Substitutions in a nanobody against a thioredoxin-like protein

The site on this thioredoxin-like protein from Pseudomonadota poses a problem of mixed chemistry. Helical phenylalanines lie among glutamates, arginine and lysine, next to a strand. Covering aromatic rings is generally favorable, but burying the neighboring charges is costly unless they find polar partners.

Target sequence: MHRKLLPALVMAATAFSPALATAAELLMLEQPGCAWCARFNAEIAPAWPKTDEGRRAPLRRVDITMPWPEDLVDVRKERFTPTFVLMEDGKEVGRLIGYVGDEFFWFRIGELLSKLPADDS

Starting nanobody (VHH): DVQLVESGGGLVQAGGSLRLSCAASGFTFSKYVLYWGRQAPGKGREWVSGINEDGDRKAYASSVKGRFTISRDNAKNTLYLQMNNLKPEDTALYYCAKSEWIGGVLQFYWGQGTQVTVSS

Predicted complex (target, then binder):
Amino acid sequence: MHRKLLPALVMAATAFSPALATAAELLMLEQPGCAWCARFNAEIAPAWPKTDEGRRAPLRRVDITMPWPEDLVDVRKERFTPTFVLMEDGKEVGRLIGYVGDEFFWFRIGELLSKLPADDS
Amino acid sequence: DVQLVESGGGLVQAGGSLRLSCAASGFTFSKYVLYWGRQAPGKGREWVSGINEDGDRKAYASSVKGRFTISRDNAKNTLYLQMNNLKPEDTALYYCAKSEWIGGVLQFYWGQGTQVTVSS
Repeated sequence: MHRKLLPALVMAATAFSPALATAAELLMLEQPGCAWCARFNAEIAPAWPKTDEGRRAPLRRVDITMPWPEDLVDVRKERFTPTFVLMEDGKEVGRLIGYVGDEFFWFRIGELLSKLPADDS
Repeated sequence: DVQLVESGGGLVQAGGSLRLSCAASGFTFSKYVLYWGRQAPGKGREWVSGINEDGDRKAYASSVKGRFTISRDNAKNTLYLQMNNLKPEDTALYYCAKSEWIGGVLQFYWGQGTQVTVSS
């Protein structure tokens, strides 16, 4: 009986497919007293988790005046705030420096998100 | 060579209209997001409008929304900006730009610009 491997191989193959399509996050590099950060918090942040964009890349805030997180050692620091850094599997895909209002944010974030692998849908 | 050549600027009275064109060459036009920007005398450059590759997503600065319309013709490698109800504060050098990802950084190639002057 040399087919004992088939059941295990089938299970292993199905375990890998779904996990590769979904892992992303959007870092918001921010600091206290940042007027444009406050604008983003009022205009975009409340809606972000309810959008397709926000579900695909959940928002994570990083205060640049605090010690840099250990899991972001390979992410280049930026002093200009807000700065948005798109991460996939712990690696930076690209970034947007600054916030100039909601229409251009939505437009440019769409451009940045297009660099992620296509969704399963 | 990448080339972006703007045209259609000129002198117009307040309330008037102009249509700007940007003729592109040296790259596959339909694969790039395109923008209009402007720079008034003594001021920094500001974004005016953007349009994605297929033309189904557009963005406008609040100061021009409702008055300006961006469009593209991928068959003619041309970007357009229809400007209606022009105001003196629209006076600026208008540029088209394409964006490109280089090493994870979004970079912009700018044209030479075309002057728009709106008299009161």

All structures here are models, and every effect on binding is predicted from them rather than measured. Residues are numbered sequentially along each chain, without an antibody scheme. Each design is built on and compared with the best so far, called the reference.

1. Changing binder tyrosine 35 to leucine, serine 99 to glycine and glycine 104 to serine seems to diminish predicted affinity greatly. In the reference, Tyr35 in CDR1 lies against target Phe104 and Phe107, and both it and Ser99 in CDR3 hydrogen-bond to target Glu111. Binder Gly104 only grazes the strand. The variant cannot be placed reliably, so the loss of the two hydroxyls is only a possible cause.

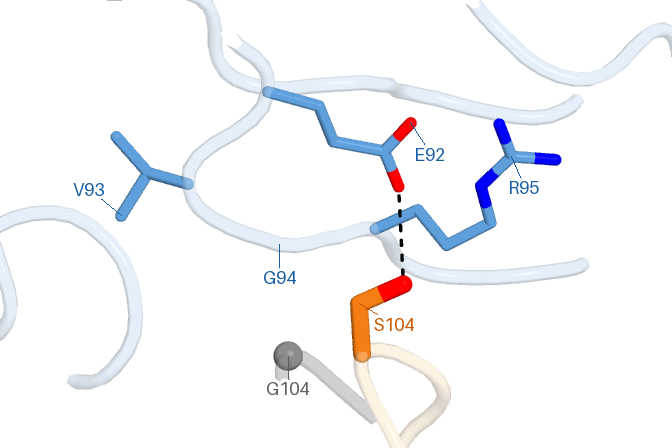
Binder glycine 104 to serine beside target Glu92 to Arg95, with the old residue gray, the new one orange and the target's residues blue. Dashes in these pictures mark polar contacts in a single prediction; the description keeps to bonds found in a majority of the models.

2. In comparison to the reference, the binder carrying valine 33 to threonine shows a gain in predicted affinity. Val33 in CDR1 rests against target Phe107 and Glu111. Threonine, similar in shape, keeps the ring contact and hydrogen-bonds to Glu111, while binder Tyr35 and Ser99 give up their bonds to it. A hydroxyl probably suits this carboxylate better than a methyl does. This design becomes the reference.

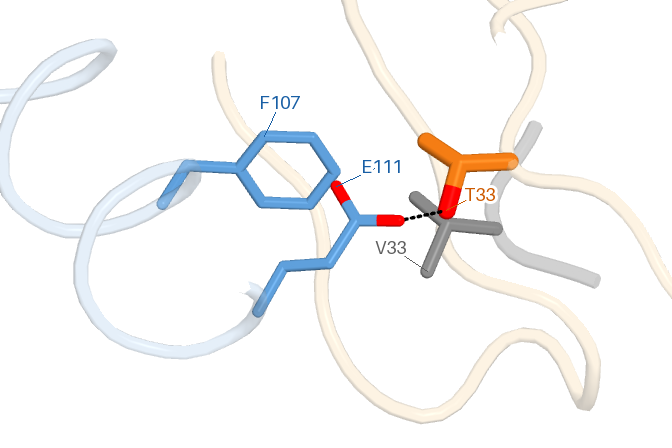
Binder valine 33 to threonine, with target Phe107 and Glu111.

3. With binder tyrosine 35 to tryptophan, tryptophan 101 to glutamine and glycine 104 to isoleucine, computed affinity decreases sharply. Trp101 in CDR3 covers target Leu96, Glu111, Leu112 and Lys115, whereas glutamine hardly reaches the surface. In the shifted pose, Trp35 keeps the aromatic contacts but lacks tyrosine's hydrogen bond to target Arg108. Ile104 meets target Glu92, without glycine's backbone bond to target Arg95. Any of these losses could contribute.

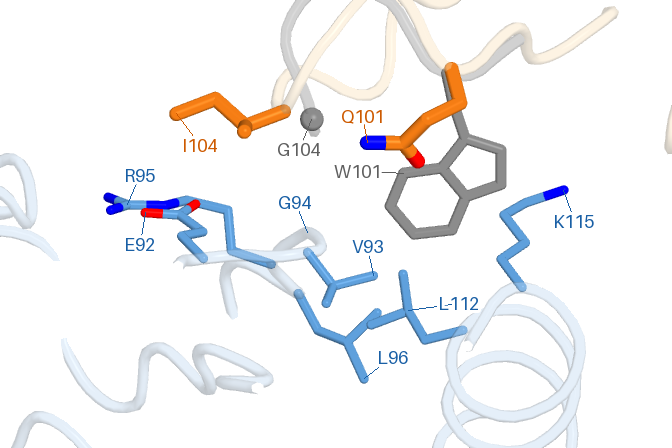
Binder tryptophan 101 to glutamine and glycine 104 to isoleucine, with target Glu92 to Leu96, Leu112 and Lys115.

4. Changing binder alanine 59 to tyrosine appears to diminish modelled affinity severely. The methyl of Ala59 in CDR2 fits against target Phe104 and Phe107. No dependable arrangement emerges with tyrosine, plausibly because there is no room for another ring.

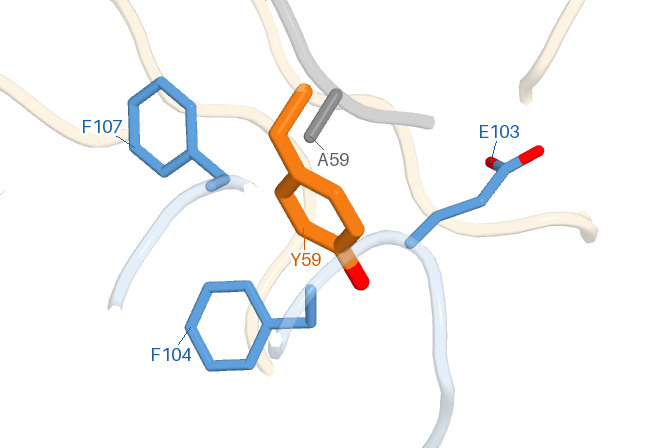
Binder alanine 59 to tyrosine, with target Glu103, Phe104 and Phe107.

5. Compared with the reference, the binder carrying glycine 50 to tyrosine and isoleucine 51 to phenylalanine shows a large loss of predicted affinity. Both original CDR2 residues lightly brush target Phe107, and Gly50 also approaches target Phe104. The variant's placement is uncertain, but the added rings may crowd the interface or disturb the loop.

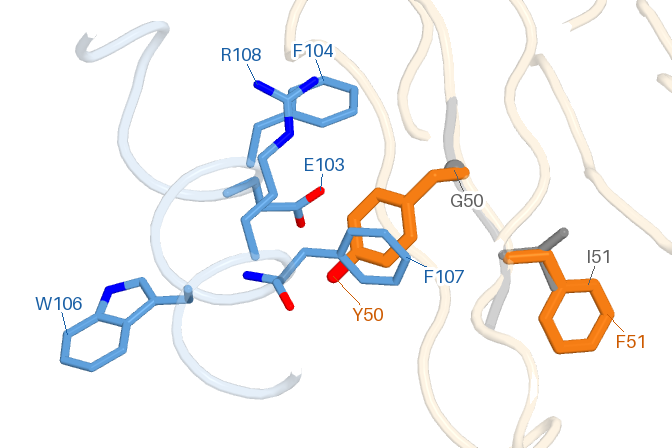
Binder glycine 50 to tyrosine and isoleucine 51 to phenylalanine, overlaid on the reference pose near target Phe104 and Phe107.

6. For the variant with binder arginine 57 to tyrosine and alanine 59 to phenylalanine, expected affinity decreases steeply. Arg57 in CDR2 lies along target Phe107 and hydrogen-bonds to its backbone, while Ala59 meets the same residue. The new contacts cannot be assigned with confidence. Crowding at position 59 would agree with design 4, though losing the arginine may also matter.

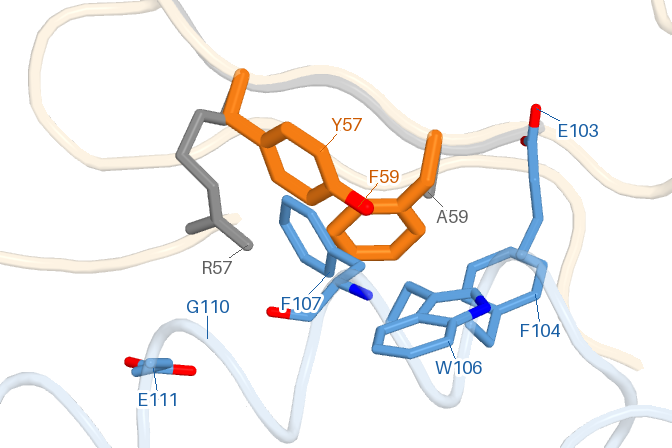
Binder arginine 57 to tyrosine and alanine 59 to phenylalanine, overlaid on the reference pose near target Phe104, Trp106 and Phe107.

7. Changing binder threonine 33 to serine and isoleucine 51 to tryptophan seems to diminish predicted affinity greatly. Serine keeps the hydrogen bond to target Glu111 but loses threonine's contact with target Phe107, which Trp51, like isoleucine, only skims. The backbone bond from binder Gly104 to target Arg95 also disappears. Threonine's methyl may be valuable, but its effect is not isolated here.

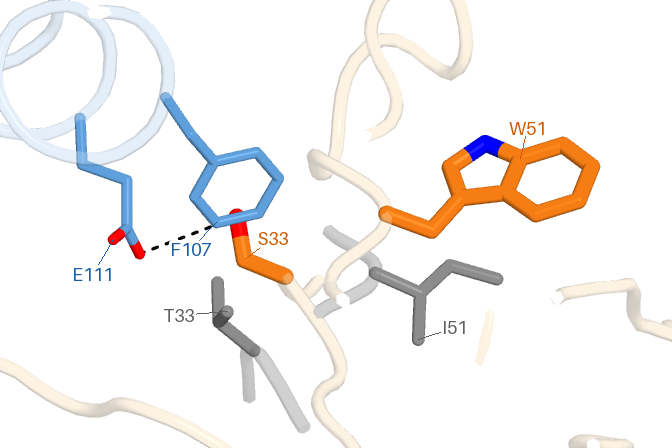
Binder threonine 33 to serine and isoleucine 51 to tryptophan, with target Phe107 and Glu111.

8. Against the reference, the binder carrying threonine 33 to asparagine and asparagine 52 to leucine shows a large loss of computed affinity. Thr33 serves both target Phe107 and Glu111, while Asn52 in CDR2 sits at the fringe of that ring. Asparagine at 33 may offer polarity in an unsuitable shape, although there is no trustworthy model of the complex to confirm it.

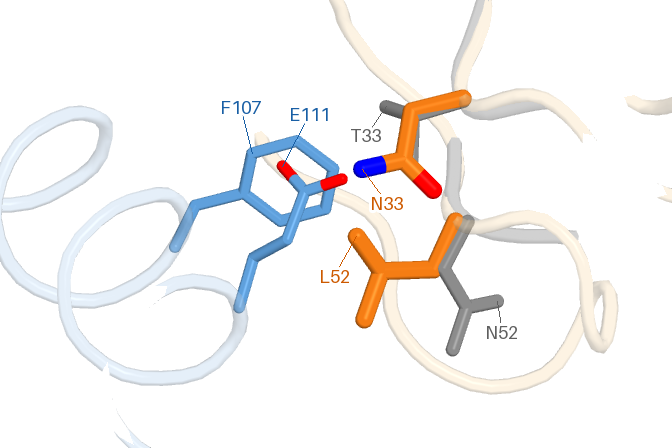
Binder threonine 33 to asparagine and asparagine 52 to leucine, overlaid on the reference pose near target Phe107 and Glu111.

9. With binder glutamate 53 to proline, aspartate 56 to serine and valine 105 to threonine, predicted affinity increases. Glu53 in CDR2 holds a negative charge near target Glu111, whereas proline is neutral and makes no lasting contact. Position 56 has no consistent partner in either form, and position 105 in CDR3 stays at the edge of target Arg95 and Ile97. Relief of repulsion is a reasonable but unproven explanation. All three substitutions enter the new reference.

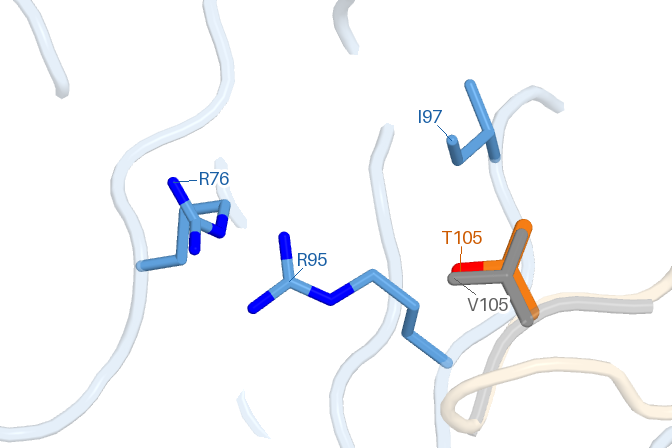
Binder valine 105 to threonine, with target Arg76, Arg95 and Ile97.

10. Changing binder threonine 105 to valine and leucine 106 to aspartate appears to diminish modelled affinity sharply. Leu106 in CDR3 leans on target Arg108. Aspartate forms a salt bridge there but also comes close to target Glu111, and binder Tyr35 loses its hydrogen bond to Arg108. Position 105 remains peripheral. In this pose, repulsion and lost contacts may outweigh the new ion pair.

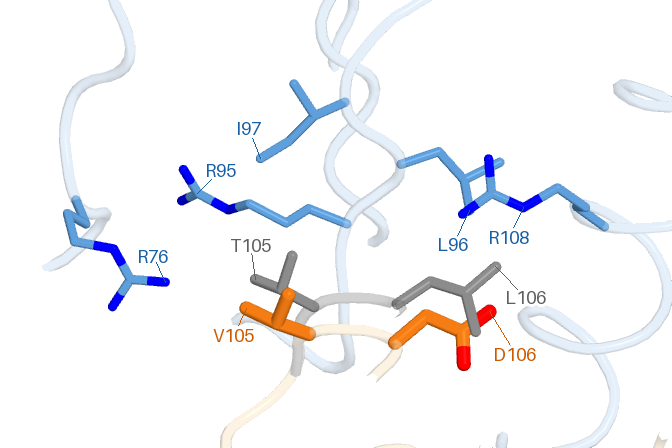
Binder threonine 105 to valine and leucine 106 to aspartate, with target Arg76, Arg95, Ile97 and Arg108.

11. In comparison to the reference, the binder carrying serine 56 to aspartate and leucine 106 to aspartate shows a gain in predicted affinity. Asp106 again replaces leucine's packing with a salt bridge to target Arg108, but now the pose shifts: it also meets target Leu112 and pairs its backbone with target Val93, without the close approach to Glu111. Position 56 still has no stable partner. The contrast with design 10 suggests that the value of Asp106 depends on binder Thr105, Asp56 or both. This design becomes the reference.

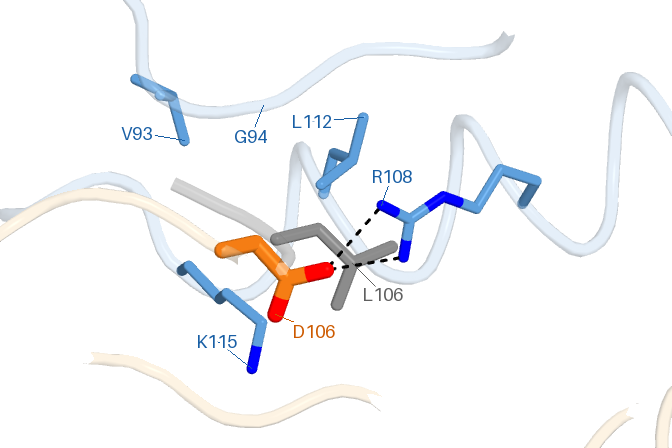
Binder leucine 106 to aspartate, with the old binder overlaid on the new pose near target Val93, Arg108 and Leu112.

12. With binder phenylalanine 108 to tryptophan, computed affinity decreases greatly. Either ring at this CDR3 position lies against target Arg108, but the larger one comes with a shifted pose. Binder Trp47 leaves target Leu96, and binder Ala61 and Ser62 lose their packing and backbone pairing with target Val100. New CDR3 contacts with target Arg108 and Glu111 apparently do not compensate.

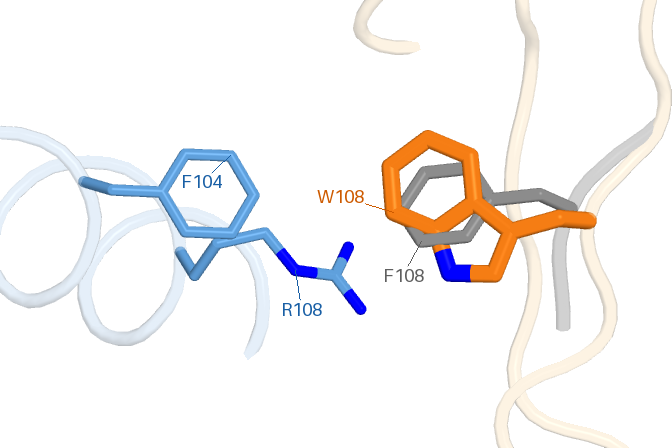
Binder phenylalanine 108 to tryptophan, with the old binder overlaid on the new pose near target Phe104 and Arg108.

13. Changing binder tryptophan 101 to glutamate seems to diminish predicted affinity. The indole rests on target Val93 and Lys115. Glutamate could in principle pair with the lysine, yet it makes only glancing contact, suggesting that a broad nonpolar surface is more useful here than an opposite charge.

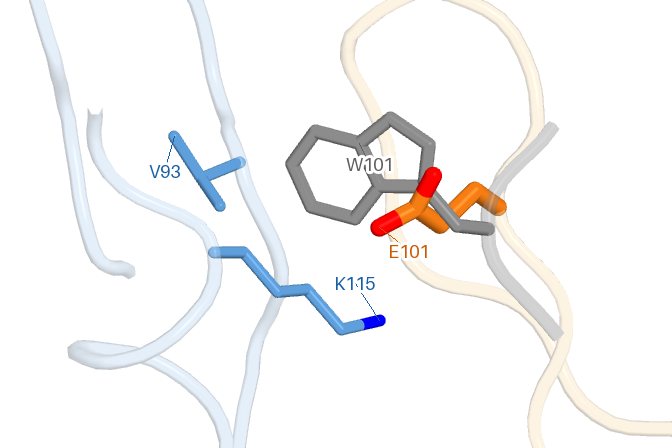
Binder tryptophan 101 to glutamate, with target Val93 and Lys115.

14. Relative to the reference, the binder carrying tyrosine 35 to threonine, asparagine 52 to glutamine and phenylalanine 108 to arginine shows a large loss of expected affinity. Tyr35 contacts target Phe104 and Phe107 and hydrogen-bonds to target Arg108, which binder Phe108 also covers, while Asn52 is marginal. The variant has no well-defined pose. Removing both rings and placing a positive charge near the target's arginine are plausible costs.

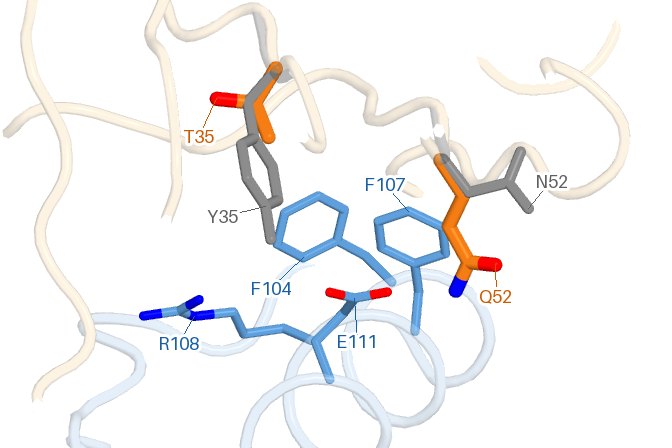
Binder tyrosine 35 to threonine and asparagine 52 to glutamine, overlaid on the reference pose near target Phe104, Phe107 and Arg108.

15. For the variant with binder threonine 33 to arginine, arginine 57 to tryptophan and phenylalanine 108 to glutamate, predicted affinity decreases steeply. Thr33 fits against target Phe107 and Glu111, binder Phe108 covers target Arg108, and Arg57 now only brushes target Phe107. The new charges look complementary on paper, yet no reliable complex results. Arginine may simply be too long for position 33.

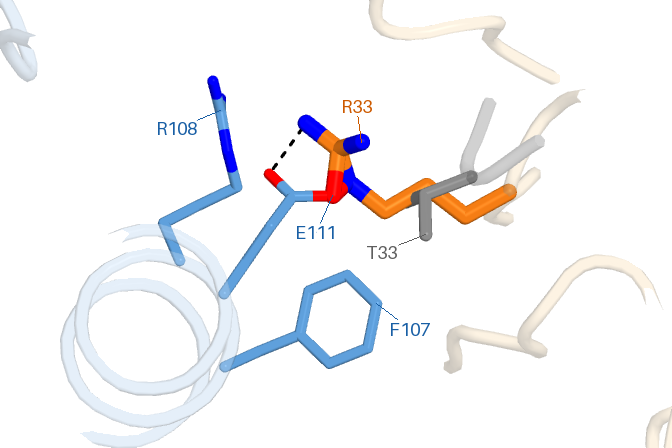
Binder threonine 33 to arginine, with target Phe107, Arg108 and Glu111.

Design 11 is the best overall and is predicted to bind far better than the start. It carries valine 33 to threonine, glutamate 53 to proline, valine 105 to threonine and leucine 106 to aspartate, with position 56 back at its original aspartate.

Final sequence: DVQLVESGGGLVQAGGSLRLSCAASGFTFSKYTLYWGRQAPGKGREWVSGINPDGDRKAYASSVKGRFTISRDNAKNTLYLQMNNLKPEDTALYYCAKSEWIGGTDQFYWGQGTQVTVSS

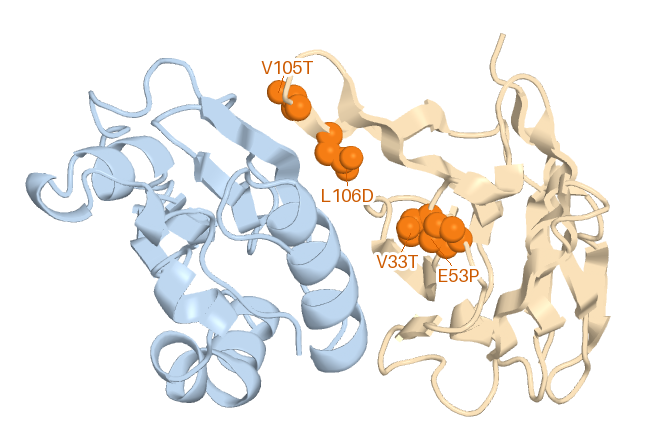
The whole final complex, with the target pale blue, the binder pale orange and the side chains that differ from the start as orange spheres.

The predictions favor a binder that covers target Phe104 and Phe107 using Tyr35, framework Trp47 and a small Ala59, with a compact Thr33 offering a hydroxyl to target Glu111. In CDR3 they favor a broad Trp101 against target Val93 and Lys115, and phenylalanine over tryptophan against target Arg108. Binder Asp106 suits that arginine when accompanied by Thr105 and Asp56. The framework completes the modelled interface, with Ala61 and Ser62 at target Val100, and Tyr60 and Lys65 at target Glu103. The predictions disfavor a ring at binder position 59 and glutamate at 101. Less certainly, because the substitutions come in groups, they also argue against extra bulk at binder positions 50 and 51, replacing Tyr35, and leaving an acidic side chain close to target Glu111.